# The interface between an antibody Fv and KhpA

## The starting design

The starting design was an antibody Fv that sat across the helices, strands and C-terminal tail of the RNA-binding protein KhpA from the Patescibacteria group. All structures and binding outcomes described here were predicted by computation, and none was measured.

Target sequence: MKQVLSYILENILDEGTDFKVEEEEQDGNLAFKIYAPKEQVGKIIGKSGRTINSMKNILKIKAVKENKRVDVQVFEKEA

Starting Fv, numbered sequentially along each chain: VH: EVQLVQSGAEVKKPGASVKVSCKASGYNFTEDTIHWVRQAPGQGLEWMGRINPRKGKTNYAQKFQGRVTMTRDTSISTAYMELSRLRSDDTAVYYCARLTLAYWGQGTLVTVSS VL: QSVLTQPPSVSEAPRQRVTISCSGSSSNTEDLYFHWYQQLPGKAPKLLIYYNVLRFAGVSDRFSGSKSGTSASLAISGLQSEDEADYYCAADDTKSDSWVFGGGTKLTVL

Co-folded model of the target and the binder:
Amino acid sequence: MKQVLSYILENILDEGTDFKVEEEEQDGNLAFKIYAPKEQVGKIIGKSGRTINSMKNILKIKAVKENKRVDVQVFEKEA
Amino acid sequence: EVQLVQSGAEVKKPGASVKVSCKASGYNFTEDTIHWVRQAPGQGLEWMGRINPRKGKTNYAQKFQGRVTMTRDTSISTAYMELSRLRSDDTAVYYCARLTLAYWGQGTLVTVSS
Amino acid sequence: QSVLTQPPSVSEAPRQRVTISCSGSSSNTEDLYFHWYQQLPGKAPKLLIYYNVLRFAGVSDRFSGSKSGTSASLAISGLQSEDEADYYCAADDTKSDSWVFGGGTKLTVL
Repeated sequence: MKQVLSYILENILDEGTDFKVEEEEQDGNLAFKIYAPKEQVGKIIGKSGRTINSMKNILKIKAVKENKRVDVQVFEKEA
Repeated sequence: EVQLVQSGAEVKKPGASVKVSCKASGYNFTEDTIHWVRQAPGQGLEWMGRINPRKGKTNYAQKFQGRVTMTRDTSISTAYMELSRLRSDDTAVYYCARLTLAYWGQGTLVTVSS
Repeated sequence: QSVLTQPPSVSEAPRQRVTISCSGSSSNTEDLYFHWYQQLPGKAPKLLIYYNVLRFAGVSDRFSGSKSGTSASLAISGLQSEDEADYYCAADDTKSDSWVFGGGTKLTVL
């Protein structure tokens, strides 16, 4: 799941963007934390959250097979 | 589990300084900005400033420029906020917070009275 | 620097829906993201909604956020007594390089 998310981010963010994805799991709840430069965060979110929700939906397909819940969060990365 | 644990309550006289600490655990301290926010009794939240823990770079709210100093010690994952030349209207609970102000310390009451 | 204006208080009956507004004072707030915090008495604030519309981890889907122009709204449906709290909007004002909070709104569930 982390690799899928990283691939999507490489294709929507500006080339060479320094971003990070962290994965946390607790009690079958998976959280993927995206850290990106402030100026790139809007591309991750998309209009009305559509982009980040689409990423979450893609990951949900795999998470259901593993009987896990998934969330995707976004934060500003320190420069 | 991510935690921000702040130093205990303080009582100060006008003209003194106070230094509040915020010890972080459960994440890489140098990767997240630390913010300081205060709240006077019965009042709203007031942003004071932030510090980049990796570089030590700070941004202060205009109101506190010249009185506030924010520092950190990366070896013990601790941020500090020092406010000088205290006056009675500096009586407040002081919070540290990180990540779009998603995670907050428990708050530190600073009372300034003569 | 921008000022974020909230109504001082709102009230509504249990199980109903309430909306809390947050209005930005300058045109640059149209380009900013608004965040919403709940503060229970004696507690630190808790993040509810970030980047206008995103629900933070563990937050009930009864909470939702929206933005139109320089104004943002927090909506709470199915009101419960435990929703009685102070609610703050906030933004990172890129023009002043400073965060700003609204004055807060006290929600009473009657």

The light chain covered a largely hydrophobic surface. Light Y33, Y51, V53 and L54 lay over target V41, I45, S48 and I52, while light Y50 hydrogen-bonded to the strand backbone at target V74. Light F56 and heavy L99 both rested against target F75. Polar contacts surrounded this core: light D92 formed a salt bridge with target K38, heavy E31 formed another with target K20, and heavy T33 hydrogen-bonded to target E78 in the tail.

## The central strand and its surroundings

The first candidate combined heavy L99V in CDR-H3 with light Y50F in the framework, and was predicted to weaken binding severely. Valine shortened the side chain that had met target F75, and phenylalanine removed the hydroxyl available to the backbone of target V74. The candidate could not be placed reliably on the target, so its contacts were unknown, and the two effects could not be separated.

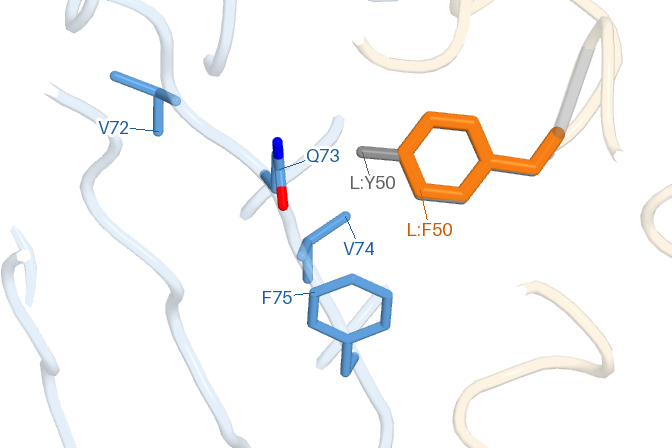
Light Y50F overlaid on the starting pose beside target V72 to F75, with the old side chain gray, the new one orange and target residues blue. Dashes in these pictures mark polar contacts in a single prediction; the discussion ignores those that don't recur across predictions.

Heavy T33L in CDR-H1, together with light D92N in CDR-L3, underperformed the starting design in silico. Leucine lay against target E78 but could not reproduce threonine's hydrogen bond. Asparagine reduced the salt bridge with target K38 to a hydrogen bond, although light D97 gained a salt bridge to that lysine. Either loss of polar complementarity could have been responsible.

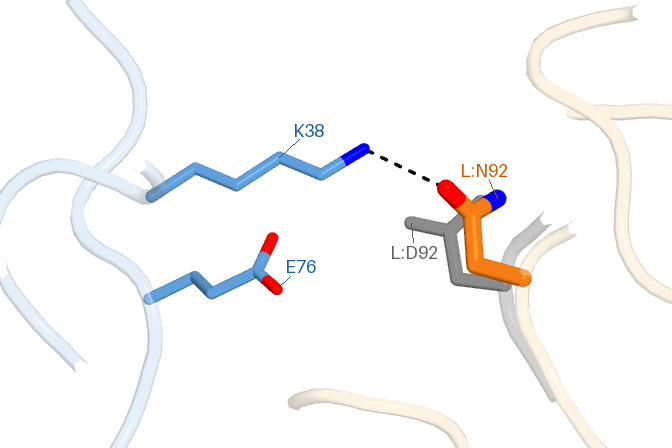
Light D92N beside target K38 and E76.

With light L54Y in CDR-L2, predicted binding was essentially unchanged. Tyrosine kept leucine's contact with target I52, reached target V72 and Q73, and hydrogen-bonded to the V72 backbone. Light A57 also met target Q73, but light Y33 lost contact with target I45. Gains along the strand may have been offset on the helix, and the substitution was not kept.

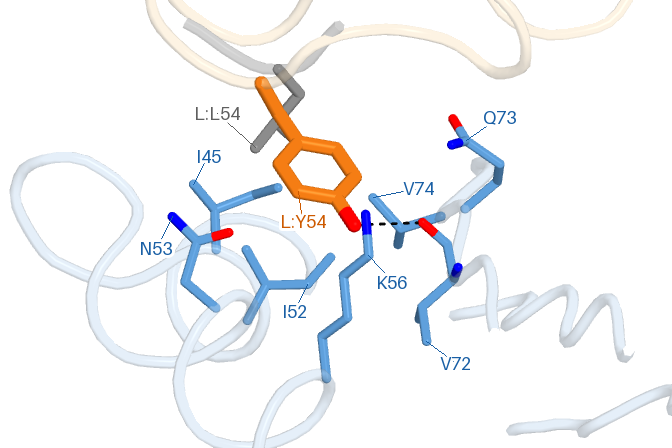
Light L54Y among target residues including I45, I52, V72 and Q73.

Pairing heavy R54K in CDR-H2 with light Y51F in CDR-L2 reduced predicted binding. Neither arginine nor lysine at heavy 54 engaged the target consistently. The phenylalanine preserved packing against target V41, I45 and V74 but lacked tyrosine's hydrogen bond to target E76. The missing hydroxyl was the more evident explanation, although it was not tested alone.

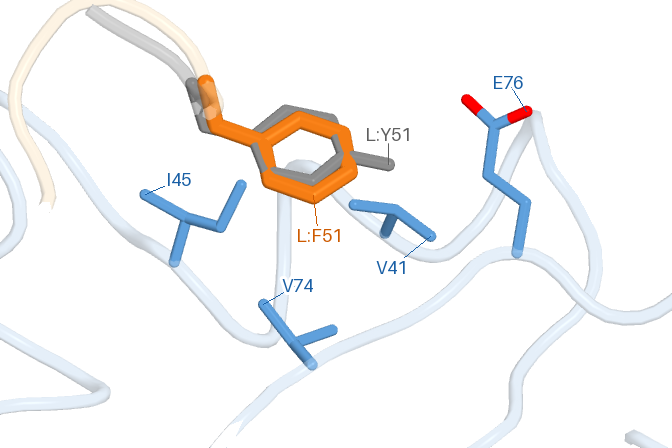
Light Y51F with target V41, I45, V74 and E76.

The framework substitution light Y50E was far inferior by the score. Glutamate still touched target V74 and hydrogen-bonded to its backbone, but the Fv shifted and light V53 lost contact with target S48. A flexible, charged side chain was probably a poor replacement for an aromatic ring on this nonpolar stretch of strand.

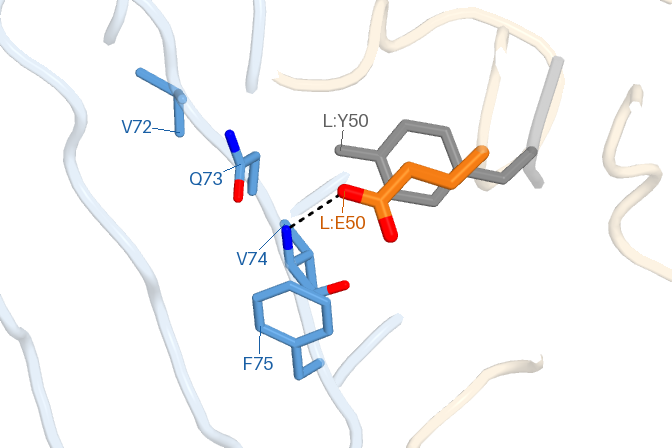
Light Y50E against the target strand from V72 to F75.

## The acidic tail and the charged rim

Heavy E31D and T33S, both in CDR-H1, were together predicted to strengthen binding over the starting design. The shorter aspartate kept the salt bridge to target K20, no longer lay near the like charge of target E22, and gained a backbone-to-backbone hydrogen bond with target E78. Serine retained threonine's hydrogen bond to that glutamate. Smaller side chains may have let the loop settle against the tail, though neither could be credited alone. This candidate became the parent.

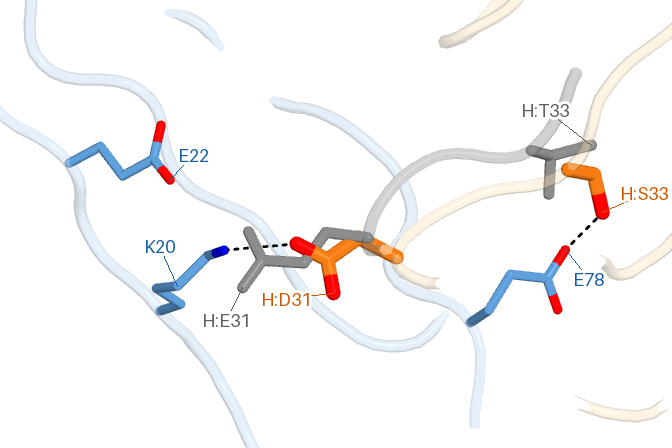
Heavy E31D and T33S with target K20, E22 and E78.

A candidate carrying heavy R54N in CDR-H2 and heavy T100M in CDR-H3 underperformed the new parent by a wide margin in silico. Arginine had grazed target E78 and A79, whereas asparagine made no consistent contact. Methionine packed against target F75, which threonine had only brushed. Removing a positive charge near the acidic tail, or adding hydrophobic bulk to CDR-H3, may have outweighed that packing.

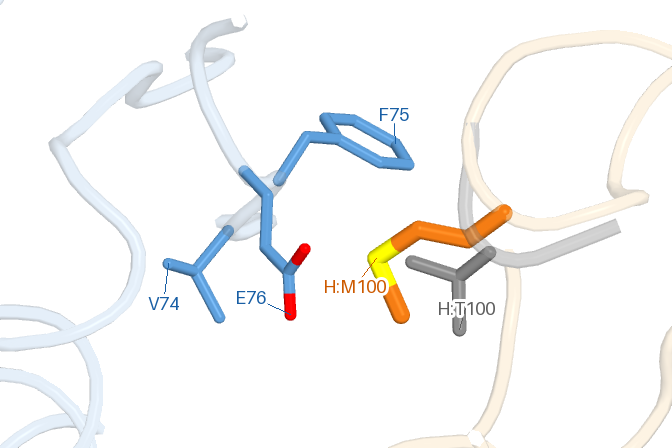
Heavy T100M beside target V74, F75 and E76.

Light D92Y in CDR-L3 sharply reduced predicted binding. The salt bridge to target K38 disappeared, and tyrosine made only marginal contact with target E76. Target E78 also lost its backbone hydrogen bond with heavy D31 and its packing with heavy N52. As with the earlier asparagine candidate, the result suggested that an acid at light 92 was worth having despite the nearby negative charge of target E76.

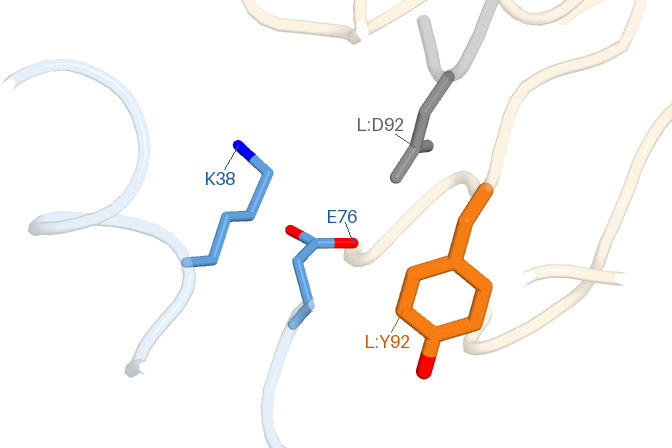
Light D92Y with target K38 and E76.

## The helical face

Heavy T100L in CDR-H3 and light Y33F in CDR-L1 gave a candidate far inferior to the parent by the score. Leucine increased contact with target F75, while the light-chain ring exchanged target I45 for G42. Heavy D31 and N52 again lost their respective backbone bond and packing with target E78. The resemblance to the methionine candidate cast suspicion on a large hydrophobic residue at heavy 100, but both candidates carried a second substitution.

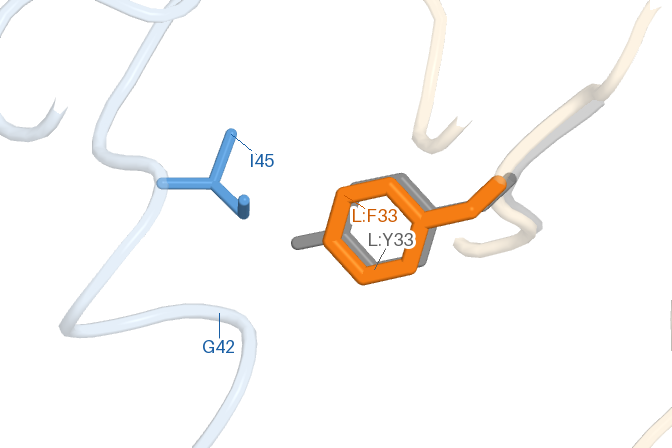
Light Y33F beside target G42 and I45.

Light Y33W, at the same CDR-L1 position, outperformed the parent in silico. Where tyrosine had met only target I45, the broader indole covered both G42 and I45, plausibly because glycine leaves room for a flat ring against the helix. Elsewhere, heavy R50 gained salt bridges to target E76 and E78, and heavy R54 hydrogen-bonded to the target E78 backbone, so some of the benefit may have been indirect. The substitution was carried into the parent.

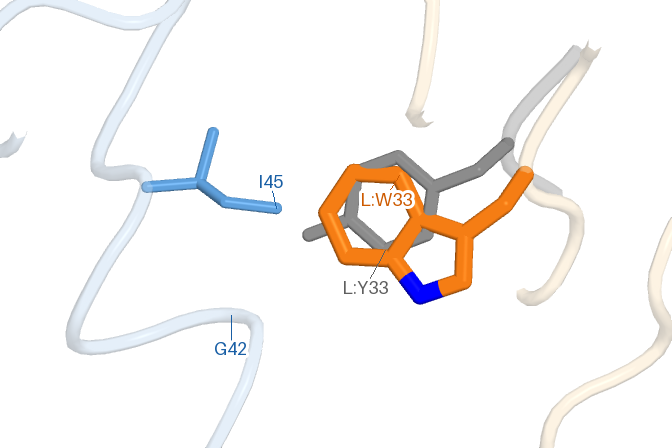
Light Y33W beside target G42 and I45.

## The loops around target E76 and K38

Heavy D32R in CDR-H1 was predicted to weaken binding greatly. Aspartate had made only glancing contact with target E76 and E78, whereas arginine formed a salt bridge with target E22 and lay against target Y35. Meanwhile, heavy D31, N52 and R54 each lost an interaction with target E78. The new contacts apparently came at the expense of the hold on the tail.

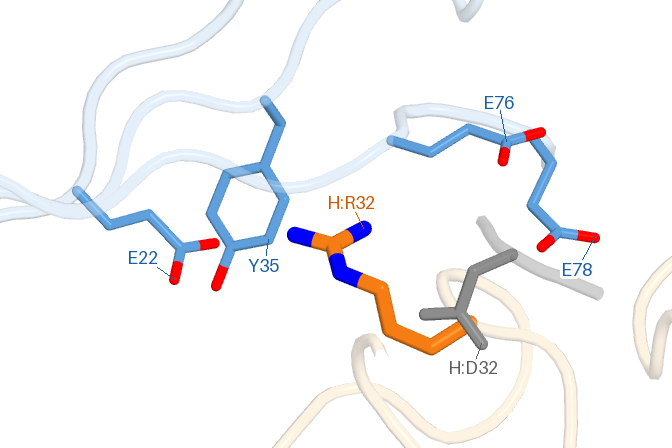
Heavy D32R with target E22, Y35, E76 and E78.

Heavy T100Q in CDR-H3, combined with light K95S in CDR-L3, left predicted binding about the same. Unlike threonine, glutamine packed against target E76 and formed hydrogen bonds with it, including to its backbone, and light Y51 also bonded to that glutamate. However, heavy R50 lost its salt bridges and light T94 lost contact with target K38, perhaps cancelling the gains. Neither residue at light 95 engaged the target steadily.

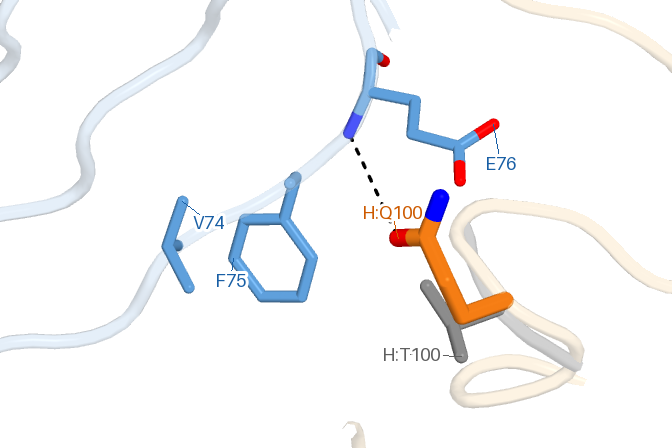
Heavy T100Q from the paired candidate, with target V74, F75 and E76.

Heavy T100Q alone was also level with the parent by the score. Glutamine lay against target F75 and E76 and bonded to the E76 backbone, and light Y51 again gained its hydrogen bond. The heavy R50 salt bridges survived this time, so the contacts did not explain the lack of improvement. Light K95S had evidently mattered little, and neither substitution was retained.

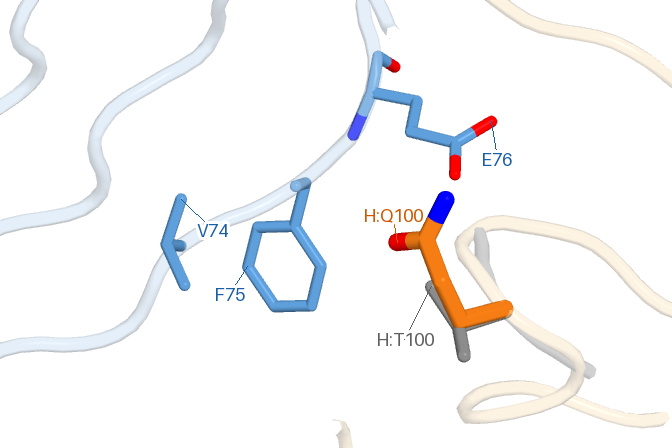
Heavy T100Q as a single substitution, with target V74, F75 and E76.

Light D93G in CDR-L3 made no appreciable difference to predicted binding. Aspartate had scarcely reached target K38, whereas the backbones of light G93 and S96 both hydrogen-bonded to it. Light T94 lost its packing and light D97 its salt bridge with the same lysine. One arrangement seemed to have replaced another of similar value, and the parent was kept.

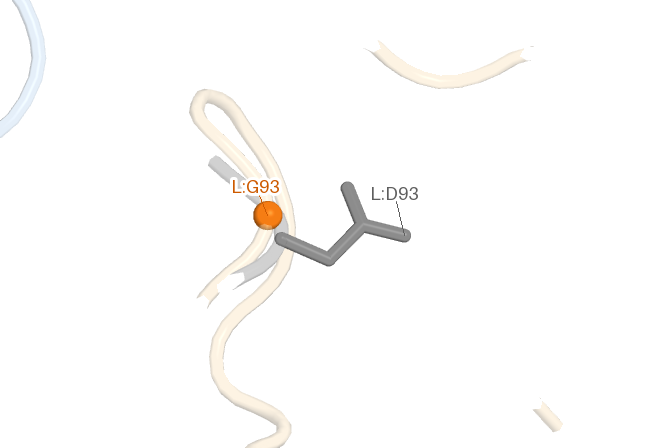
Light D93G, with no target residue near enough to be shown.

With heavy D32P in CDR-H1, predicted binding was reduced. Proline made fuller contact with target E78 than aspartate had, light Y51 bonded to target E76, and heavy R50 no longer lay near the like charge of target K38. However, neighbouring heavy D31 lost both its salt bridge to target K20 and its backbone bond to target E78. Proline's constrained backbone probably disturbed the loop.

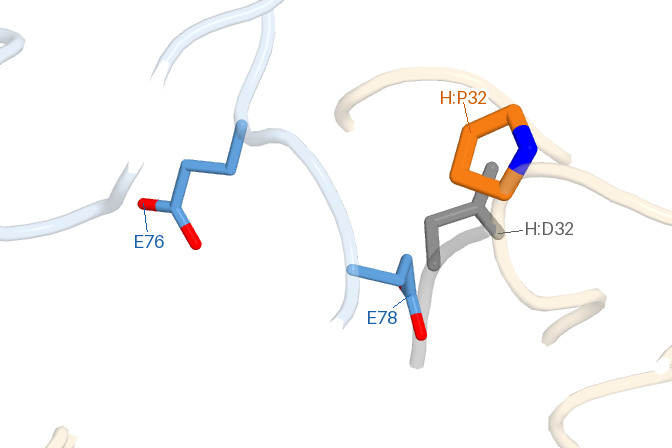
Heavy D32P beside target E76 and E78.

## The interface as a whole

The best design carried heavy E31D, heavy T33S and light Y33W. It outperformed the starting design in silico, and its interface was modelled with confidence.

Final Fv: VH: EVQLVQSGAEVKKPGASVKVSCKASGYNFTDDSIHWVRQAPGQGLEWMGRINPRKGKTNYAQKFQGRVTMTRDTSISTAYMELSRLRSDDTAVYYCARLTLAYWGQGTLVTVSS VL: QSVLTQPPSVSEAPRQRVTISCSGSSSNTEDLWFHWYQQLPGKAPKLLIYYNVLRFAGVSDRFSGSKSGTSASLAISGLQSEDEADYYCAADDTKSDSWVFGGGTKLTVL

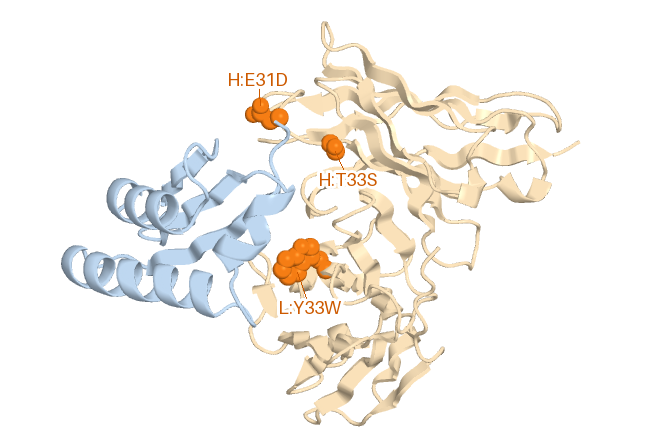
The final complex, with the target pale blue, the Fv pale orange and side chains that differ from the start shown as orange spheres.

The predictions favored aromatic cover over the target's hydrophobic surface: tryptophan at light 33 across target G42 and I45, tyrosine at light 51 over target V41, I45 and V74, and tyrosine at light 50 along the strand. Heavy L99 and light F56 supplied nonpolar packing against target F75. At the rim, they favored an acid at light 92 for target K38, and short polar residues at heavy 31 to 33 for target K20 and E78, with heavy R50, N52 and R54 helping to hold the acidic C-terminal end.

Tyrosine at light 54, glycine at light 93 and glutamine at heavy 100 were tolerated without benefit. The predictions argued against glutamate at light 50, removing the charge at light 92, arginine or proline at heavy 32 and, less certainly, large hydrophobic residues at heavy 100. Above all, they favored preserving the backbone hydrogen bond between heavy 31 and target E78, since every candidate that lost it had weaker predicted binding, whatever contacts it gained.